# Dressing a Nanobody for a Patch of Mixed Charge and Grease

How does one small protein surface hold on to another that offers lysines, acids, aromatic rings and aliphatic side chains almost side by side? The target here is the DUF6883 domain-containing protein from Cyanobacteriota. Its site includes the basic residues Lys13, Lys27, Lys70 and Lys104, the acidic residues Asp60, Asp63 and Glu64, and greasier ground around Tyr17, Tyr68, Ile88 and Val101. A binder must place each kind of side chain where its neighbors welcome it.

The binder is a nanobody, which reaches its target mostly through three loops, CDR1, CDR2 and CDR3. Residues are numbered sequentially along each chain. Each candidate carries one mutation on the best design so far and is compared with that design. The structures and the verdicts alike are a model's computed view of the interface; nothing here was measured in a lab.

Target sequence: MKIPEDAIIPDPKLTQYLLILKQRNDKSKYLAQGGFYLENWQDLKTAIQNFIKENEAKEDITDEYGTYYKVIGELEGVNYCKLLVVTIWLKRAIDSQFYFVTLKPYRE

Starting binder sequence: QVQLVESGGGLVRPGGSLRLSCAASGSTFTIQAMGWYRQAPGKQRELVARIMIAIPTDYADSVKGRFTISRDNAKNAVYLQMNSLKPEDTAVYYCNALDPDRDLRHYWGQGTQVTVSS

Folding the sequences together gives this model.
Amino acid sequence: MKIPEDAIIPDPKLTQYLLILKQRNDKSKYLAQGGFYLENWQDLKTAIQNFIKENEAKEDITDEYGTYYKVIGELEGVNYCKLLVVTIWLKRAIDSQFYFVTLKPYRE
Amino acid sequence: QVQLVESGGGLVRPGGSLRLSCAASGSTFTIQAMGWYRQAPGKQRELVARIMIAIPTDYADSVKGRFTISRDNAKNAVYLQMNSLKPEDTAVYYCNALDPDRDLRHYWGQGTQVTVSS
């Protein structure tokens, strides 16, 4: 199955979390390799939207709030570099709406 | 390693209010999701409320309109404001954190007792 195209990628996940430099679990330096920075955060949103169209989702766990899915594949950077990533999505039990939770590097 | 410490429980009359607090300590771990569960005597632990960065908050049906969860990201703290308390709210309340950036692991506090009685 694939994550639905109407899945919500909340802007603060990008502007206040993924693209902010952190000492632990930092995503910003990895995303910078694909040309993603805070100033072009909308390009990252578009790239994630395209990523879920091209890659299958795998159901992971279910808890009382919903079901979590993983999508593994190549995220295309604005510089055409390919970043291998895992994205995590939540299908909420209350309304079945899909939300973007996080992104992390996938390293073999 | 993350440690969760709850506080703010106690004894209160029906219709009263309490505010629970939970602080995360340990590593510089970024917590995406925090929440509250409760377990009444003889019952299974149930979810009360969960708050996740930039995702709509959800509440158990039995507490909607009476309880409010909030968080302080700078302190890695979560709060549960409990209003209009009823005897059926009597339980041990547990703080919970979820780490989607690792392996979707749940972290649990020790619990704080809430008793609603005349």

In the starting design, the binder's Arg50 forms a salt bridge with the target's Asp63, its Asp101 forms one with Lys27, and its Leu104 rests against Asp60, Ile61 and Tyr68.

## 1. Candidate D103Y

Where does the D103Y variant stand relative to the starting design in terms of binding the target? Behind it, according to the prediction.

Asp103 sits in CDR3 and has no steady contact with the target. Tyr103 gains only marginal contact with the target's Lys70 and Lys104. Elsewhere, the binder's Asp58 picks up a salt bridge with Arg92, while Arg102 loses a backbone hydrogen bond to Lys104. A likely reason for the setback is charge: the mutation removes a negative side chain from the neighborhood of two lysines. The starting design remains the best so far.

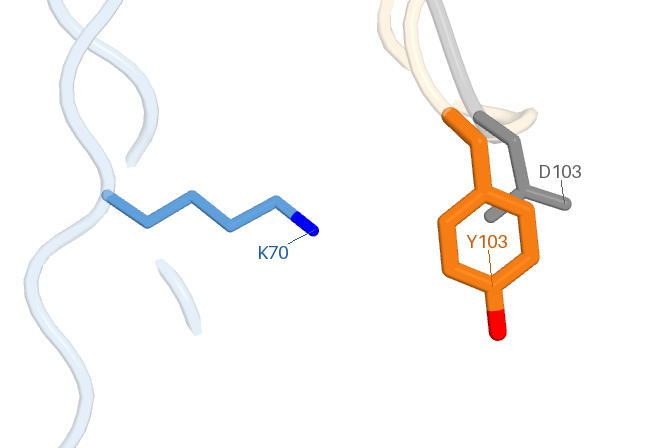
Close-up of D103Y, with the old side chain in gray, the new one in orange and the target's Lys70 in blue. These views use one predicted model apiece and draw its polar contacts as dashes; the description keeps to bonds found in a majority of the models.

## 2. Candidate I53Q

After I53Q, does the binder hold the target more or less avidly? Apparently neither; predicted binding looks about unchanged.

Residue 53 is in CDR2. Both Ile53 and Gln53 offer a backbone hydrogen bond to the target's Lys13, and neither side chain makes a steady contact of its own. Around them, Phe29 gains contact with Asn25 and Met52 with Tyr68, while Thr30 lets go of Tyr17. Since the one bond at this position comes from the backbone, it is reasonable that swapping the side chain changes little. The mutation is not carried forward.

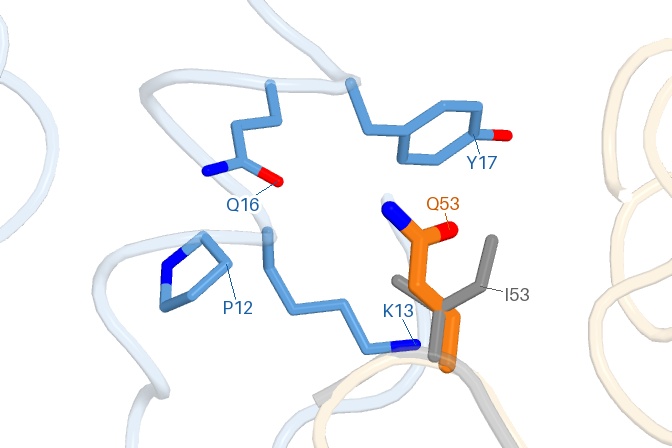
Close-up of I53Q, with the target's Pro12, Lys13, Gln16 and Tyr17.

## 3. Candidate I31N

We are deciding which designs to keep, so should the I31N variant bind the target worse than the best design so far? No, it is predicted to bind better.

Ile31, in CDR1, has no steady contact with the target. Asn31 has several: its side chain hydrogen-bonds to Lys13 and to the backbone of Val101, and it lies against Tyr17. There are costs, as Gln32 gives up its contacts with Lys13 and Tyr17, and Arg102 loses its backbone bond to Lys104. There are gains too, with Ile53 now touching Lys13 and Asp58 bridging to Arg92. The likely reason for the improvement is polarity: an amide can hydrogen-bond where an aliphatic side chain cannot. I31N is carried forward, and this is the new best design.

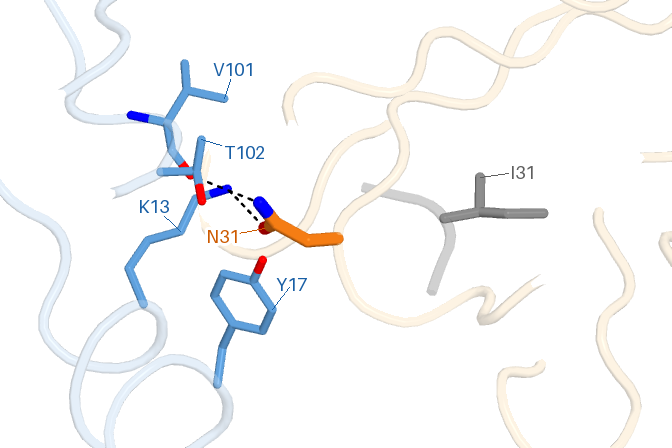
Close-up of I31N, the old binder laid onto the new pose, with the target's Lys13, Tyr17, Val101 and Thr102.

## 4. Candidate D103Y, on the Asn31 background

With Asn31 in place, where does the D103Y variant stand relative to the best design so far? Behind it, by the model's estimate.

In this background, the binder's Asp103 forms salt bridges with the target's Lys70 and Lys104. Tyr103 keeps only a slight touch on Lys104. No other contact changes, so the comparison is fairly clean: the lost charge pairing is the probable cause, and it agrees with what the same mutation did in the starting design. Asp103 stays.

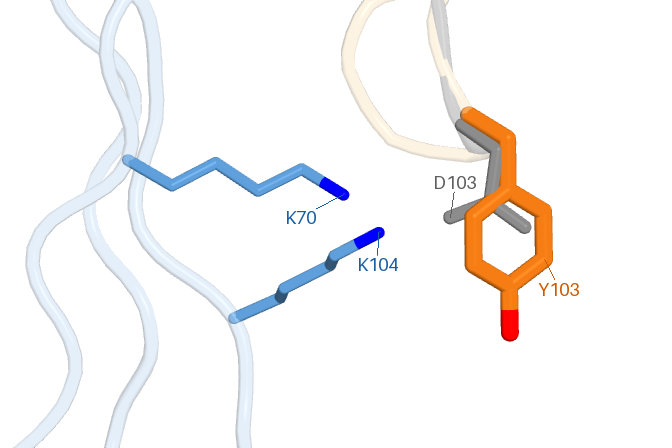
Close-up of D103Y on the Asn31 background, with the target's Lys70 and Lys104.

## 5. Candidate P100Y

After P100Y, does the binder grip the target more or less avidly? Less avidly, it is predicted.

Pro100, in CDR3, rests against the target's Val101. Tyr100 covers more ground, touching Tyr68, Val101 and Thr102, yet the candidate falls behind. The visible cost is next door, where Asp101 loses its hydrogen bond to Thr102. Perhaps the much larger side chain disturbs that neighbor, and the extra contact does not repay the loss. Pro100 stays.

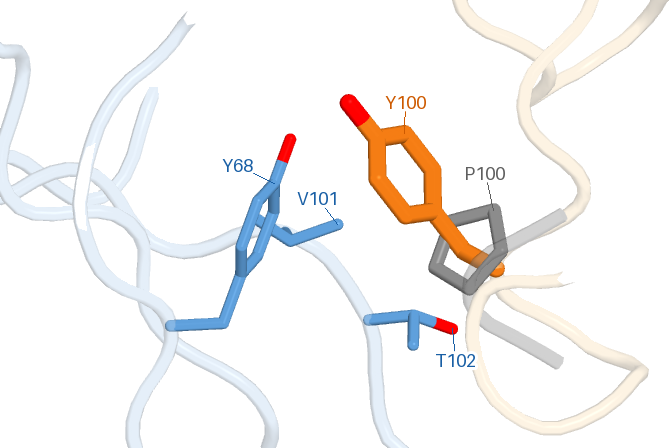
Close-up of P100Y, with the target's Tyr68, Val101 and Thr102.

## 6. Candidate A33L

Should the A33L variant bind the target worse than the best design so far? Yes, worse, by prediction.

Ala33 sits in CDR1 without a steady target contact. Leu33 gains one, against the ring of Tyr68, and no other contact is lost. The contacts therefore do not explain the result. Leucine is bulkier than alanine, so crowding is a possible cause, but it remains a guess. Ala33 stays.

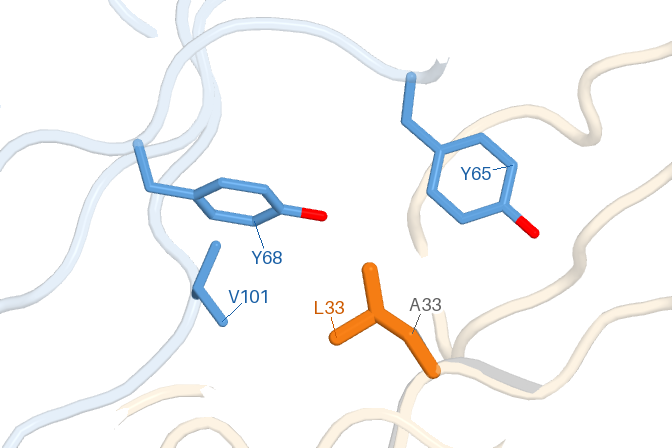
Close-up of A33L, with the target's Tyr65, Tyr68 and Val101.

## 7. Candidate L104F

Where does the L104F variant stand relative to the best design so far? About level with it, in the model's view.

Leu104, in CDR3, lies against the target's Asp60, Ile61 and Tyr68. Phe104 keeps Ile61 and Tyr68, gives up Asp60 and reaches Ile88 instead. Nearby, Ile53 gains Pro12 and Asp101 gains contact with Thr102, but Leu98 loses Tyr68, and Arg102 comes close to Arg24, a like charge. One greasy side chain replaces another here, and gains and losses seem to balance. Leu104 stays for now.

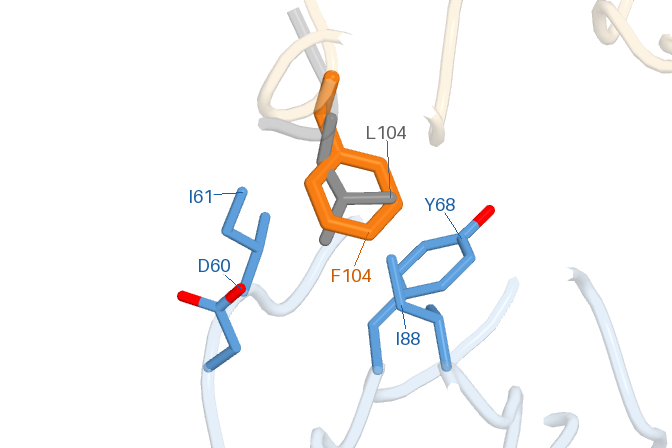
Close-up of L104F, with the target's Asp60, Ile61, Tyr68 and Ile88.

## 8. Candidate D101N

After D101N, does the binder hold the target more or less avidly? Less avidly, the prediction says.

Asp101 is a busy CDR3 residue. It hydrogen-bonds to the target's Tyr17 and Thr102, forms a salt bridge with Lys27, and adds a backbone hydrogen bond to Lys104. Asn101, nearly the same size, still hydrogen-bonds to Tyr17, Lys27 and Thr102, but the salt bridge and the backbone bond are gone. Thr30 also leaves Tyr17, while Tyr37 gains contact with Glu64 and His106 with Asp63. The missing negative charge opposite Lys27 is the likeliest reason for the drop. Asp101 stays.

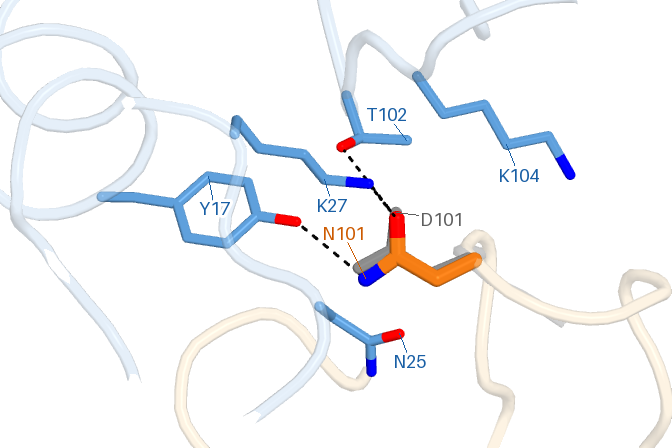
Close-up of D101N, with the target's Tyr17, Asn25, Lys27, Thr102 and Lys104.

## 9. Candidate D101I

Should the D101I variant bind the target worse than the best design so far? Yes, and far worse, as modelled.

Ile101 keeps only the backbone hydrogen bond to the target's Lys104. The side-chain bonds to Tyr17 and Thr102 and the salt bridge with Lys27 all disappear. Gains by Tyr37 at Glu64 and by His106 at Asp63 do not make up for this. An aliphatic side chain can neither pair with a lysine nor hydrogen-bond, which fits a larger fall than asparagine's. Asp101 stays.

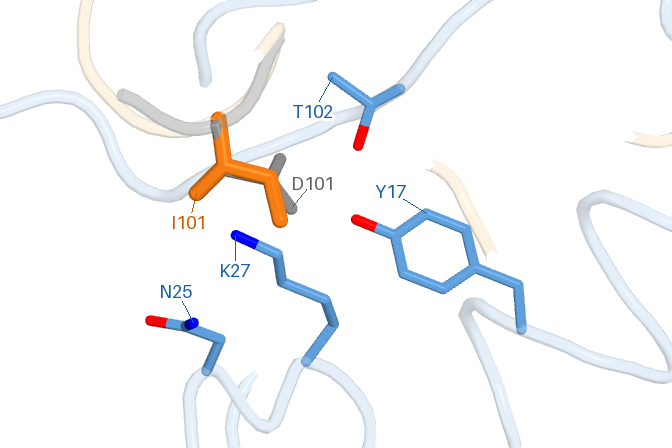
Close-up of D101I, with the target's Tyr17, Asn25, Lys27 and Thr102.

## 10. Candidate D101K

Where does the D101K variant stand relative to the best design so far? Far behind it, on the computed evidence.

Here the charge at position 101 is reversed. Lys101 keeps none of the aspartate's bonds and makes only fleeting contact with the target's Lys70, Ile88 and Lys104. Tyr37 gains contacts with Glu64, to no visible benefit. A positive side chain among the target's lysines should be repelled rather than held, which probably accounts for the result. Asp101 stays.

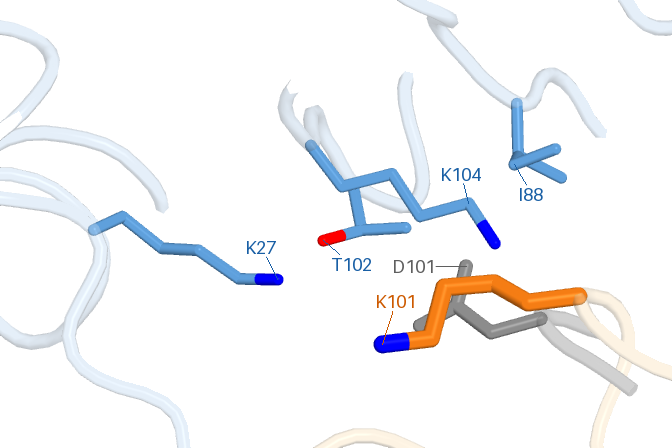
Close-up of D101K, the old binder laid onto the new pose, with the target's Lys27, Ile88, Thr102 and Lys104.

## 11. Candidate I53L

After I53L, does the binder grip the target more or less avidly? More avidly, it is predicted.

In the best design so far, Ile53 of CDR2 touches only the target's Lys13. Leu53 lies against both Pro12 and Lys13 and adds a backbone hydrogen bond to Lys13. Elsewhere, Asp101 gains contact with Thr102, and His106 a hydrogen bond to Asp63. Leucine and isoleucine are equally greasy and equal in size, so the difference probably lies in how leucine's shape fits here. I53L is carried forward, joining I31N in the new best design.

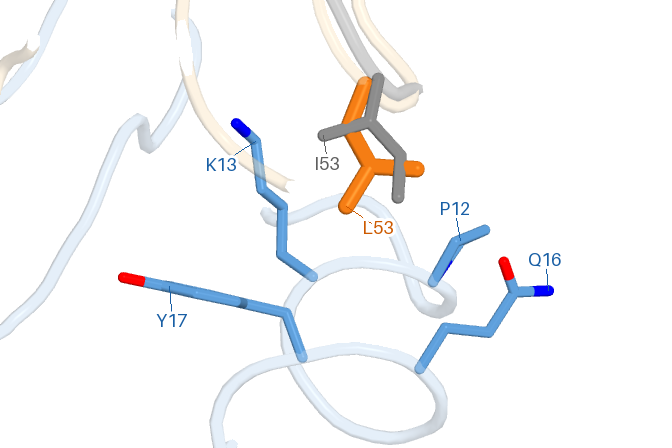
Close-up of I53L, with the target's Pro12, Lys13, Gln16 and Tyr17.

## 12. Candidate P100Y, on the Asn31 and Leu53 background

Should the P100Y variant, now built with Leu53 present, bind the target worse than the best design so far? Yes, worse, the model expects.

Pro100 now touches the target's Val101 and Thr102, and Tyr100 adds Tyr68 to these. As before, the price appears at Asp101, which this time loses its contact with Thr102 and its backbone hydrogen bond to Lys104. The inference from the earlier background still fits: a bulky residue at 100 may unsettle its valuable neighbor. Pro100 stays.

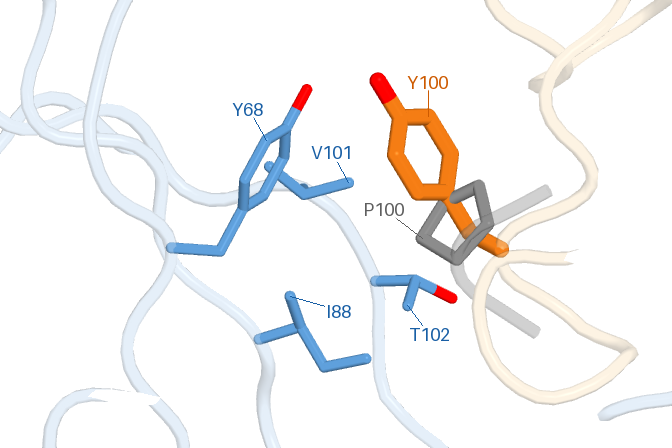
Close-up of P100Y on the Asn31 and Leu53 background, with the target's Tyr68, Ile88, Val101 and Thr102.

## 13. Candidate P100K

Where does the P100K variant stand relative to the best design so far? Far behind it, by prediction.

Lys100 keeps contact with the target's Val101 but not with Thr102. Asp101 again loses Thr102 and its backbone bond to Lys104, gaining only contact with Asn25, and Leu104 loses Asp60. Besides its size, lysine brings a positive charge to a site already rich in lysines, a plausible reason for its faring so badly. Pro100 stays.

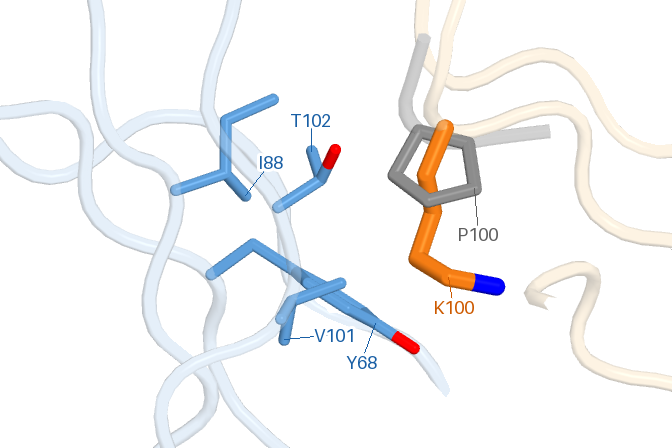
Close-up of P100K, with the target's Tyr68, Ile88, Val101 and Thr102.

## 14. Candidate L53T

After L53T, does the binder hold the target more or less avidly? Less avidly, in the model's estimate.

Thr53 preserves the backbone hydrogen bond to the target's Lys13, but its side chain no longer covers Pro12 and Lys13 as Leu53 does. Met52 gains Val101, and Asp101 loses contact with Thr102. Threonine is smaller and more polar than leucine, so lost greasy contact is the likely cause. Leu53 stays.

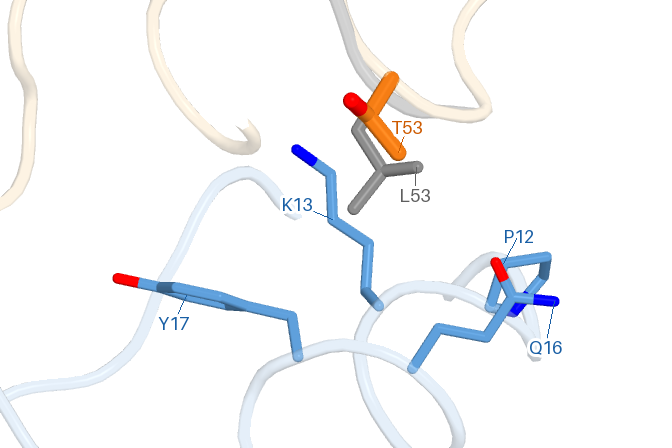
Close-up of L53T, with the target's Pro12, Lys13, Gln16 and Tyr17.

## 15. Candidate L104Y

Should the L104Y variant bind the target worse than the best design so far? No, it should bind better, the prediction suggests.

Tyr104 keeps all of Leu104's contacts, with the target's Asp60, Ile61 and Tyr68. It adds contact with Ile88 and a hydrogen bond to Asp60. Arg50 gains a backbone hydrogen bond to Tyr65, while Leu98 loses Tyr68, Pro100 loses Thr102, and His106 loses its bond to Asp63. Tyrosine combines an aromatic ring with a polar hydroxyl, which probably suits a spot where greasy residues border an acid. L104Y is carried forward into the new best design.

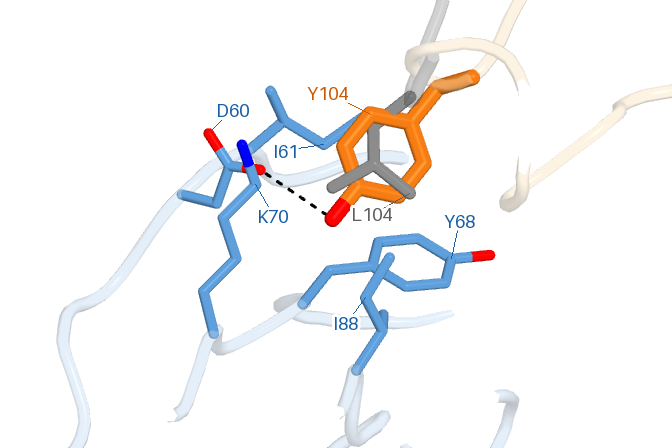
Close-up of L104Y, with the target's Asp60, Ile61, Tyr68, Lys70 and Ile88.

## 16. Candidate G26R

Where does the G26R variant stand relative to the best design so far? About level with it, as computed.

Gly26, in CDR1, offers a backbone hydrogen bond to the target's Arg24. Arg26 has no steady contact at all, yet the prediction hardly moves. The lost bond seems to contribute little to the computed binding. Gly26 stays.

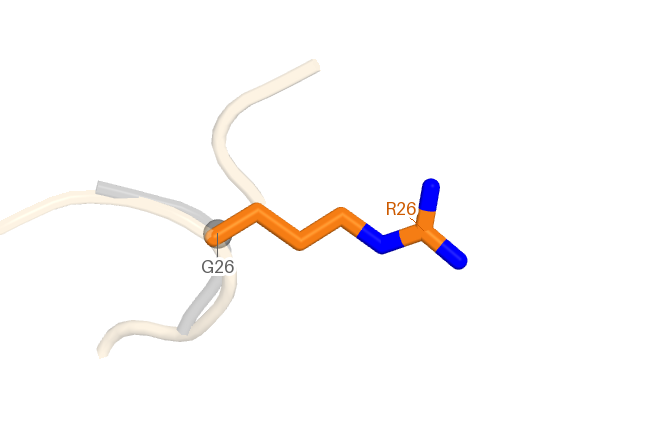
Close-up of G26R, where no target residue is close enough to be drawn.

## 17. Candidate Y104V

After Y104V, does the binder grip the target more or less avidly? Less avidly, it is predicted.

Val104 still touches the target's Ile61 and Tyr68, but loses Ile88 and both the contact and the hydrogen bond with Asp60. Thr30 leaves Tyr17, and Arg50 loses its backbone bond to Tyr65. Leu98 regains Tyr68 and His106 regains Asp63, without rescuing the candidate. Valine is smaller than tyrosine and has no hydroxyl, which fits the decline. Tyr104 stays.

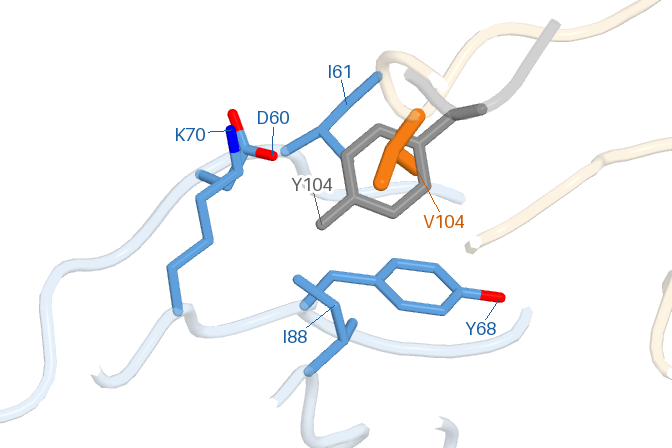
Close-up of Y104V, with the target's Asp60, Ile61, Tyr68, Lys70 and Ile88.

## 18. Candidate G26D

Should the G26D variant bind the target worse than the best design so far? No, about the same, on the model's reading.

Asp26, like Arg26, gives up the backbone hydrogen bond to the target's Arg24 and finds no steady contact in return. Arg50 also loses its backbone bond to Tyr65. With opposite charges giving the same result, position 26 appears to matter little. Gly26 stays.

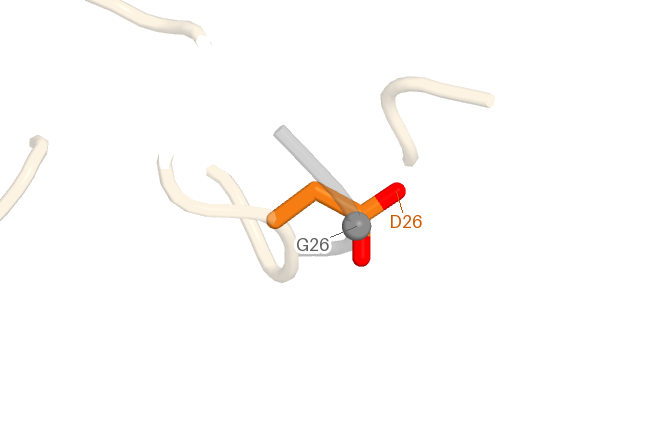
Close-up of G26D, where no target residue is close enough to be drawn.

## The design that remains

The best design overall carries I31N/I53L/L104Y and is predicted to bind far better than the starting design.

Final binder sequence: QVQLVESGGGLVRPGGSLRLSCAASGSTFTNQAMGWYRQAPGKQRELVARIMLAIPTDYADSVKGRFTISRDNAKNAVYLQMNSLKPEDTAVYYCNALDPDRDYRHYWGQGTQVTVSS

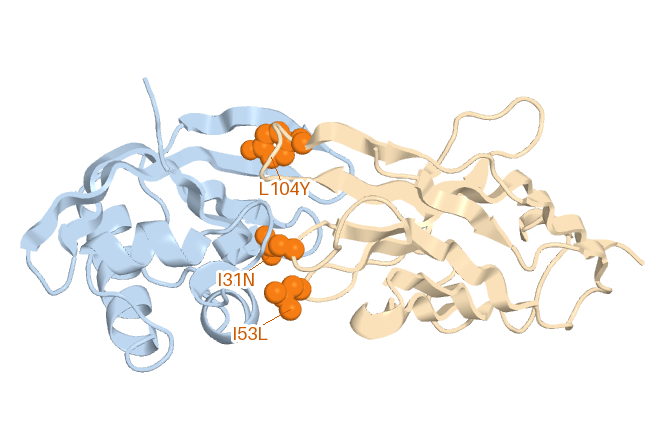
The whole final complex, with the target in pale blue, the binder in pale orange and the side chains that differ from the start as orange spheres.

## What this target wants from a binder

The predictions favor an acid at the center of CDR3. Asp101 faces the target's Lys27, Tyr17 and Thr102; asparagine costs something there, and isoleucine or lysine far more. Asp103 also deserves keeping, since tyrosine lost ground in both backgrounds, probably because Lys70 and Lys104 favor a negative charge.

Position 104 favors a side chain that is both aromatic and polar. Tyrosine surpassed leucine and valine fell short of tyrosine, while phenylalanine merely matched leucine, which hints that the bond to Asp60 matters. Position 31 favors asparagine over isoleucine, near Lys13, Tyr17 and the backbone of Val101. Position 53 favors leucine against Pro12 and Lys13; isoleucine and threonine each did less well, and glutamine only equaled isoleucine in the starting design. As neighboring contacts shifted in these comparisons too, the reasons are less certain than the preferences.

What should be avoided? The predictions speak against replacing Pro100 with tyrosine or, especially, lysine, and against enlarging Ala33 to leucine. Position 26 looks tolerant. Arg50, which pairs with the target's Asp63, and Asp58, which pairs with Arg92, match charges sensibly, but neither was varied, so their importance is an expectation still to be tested.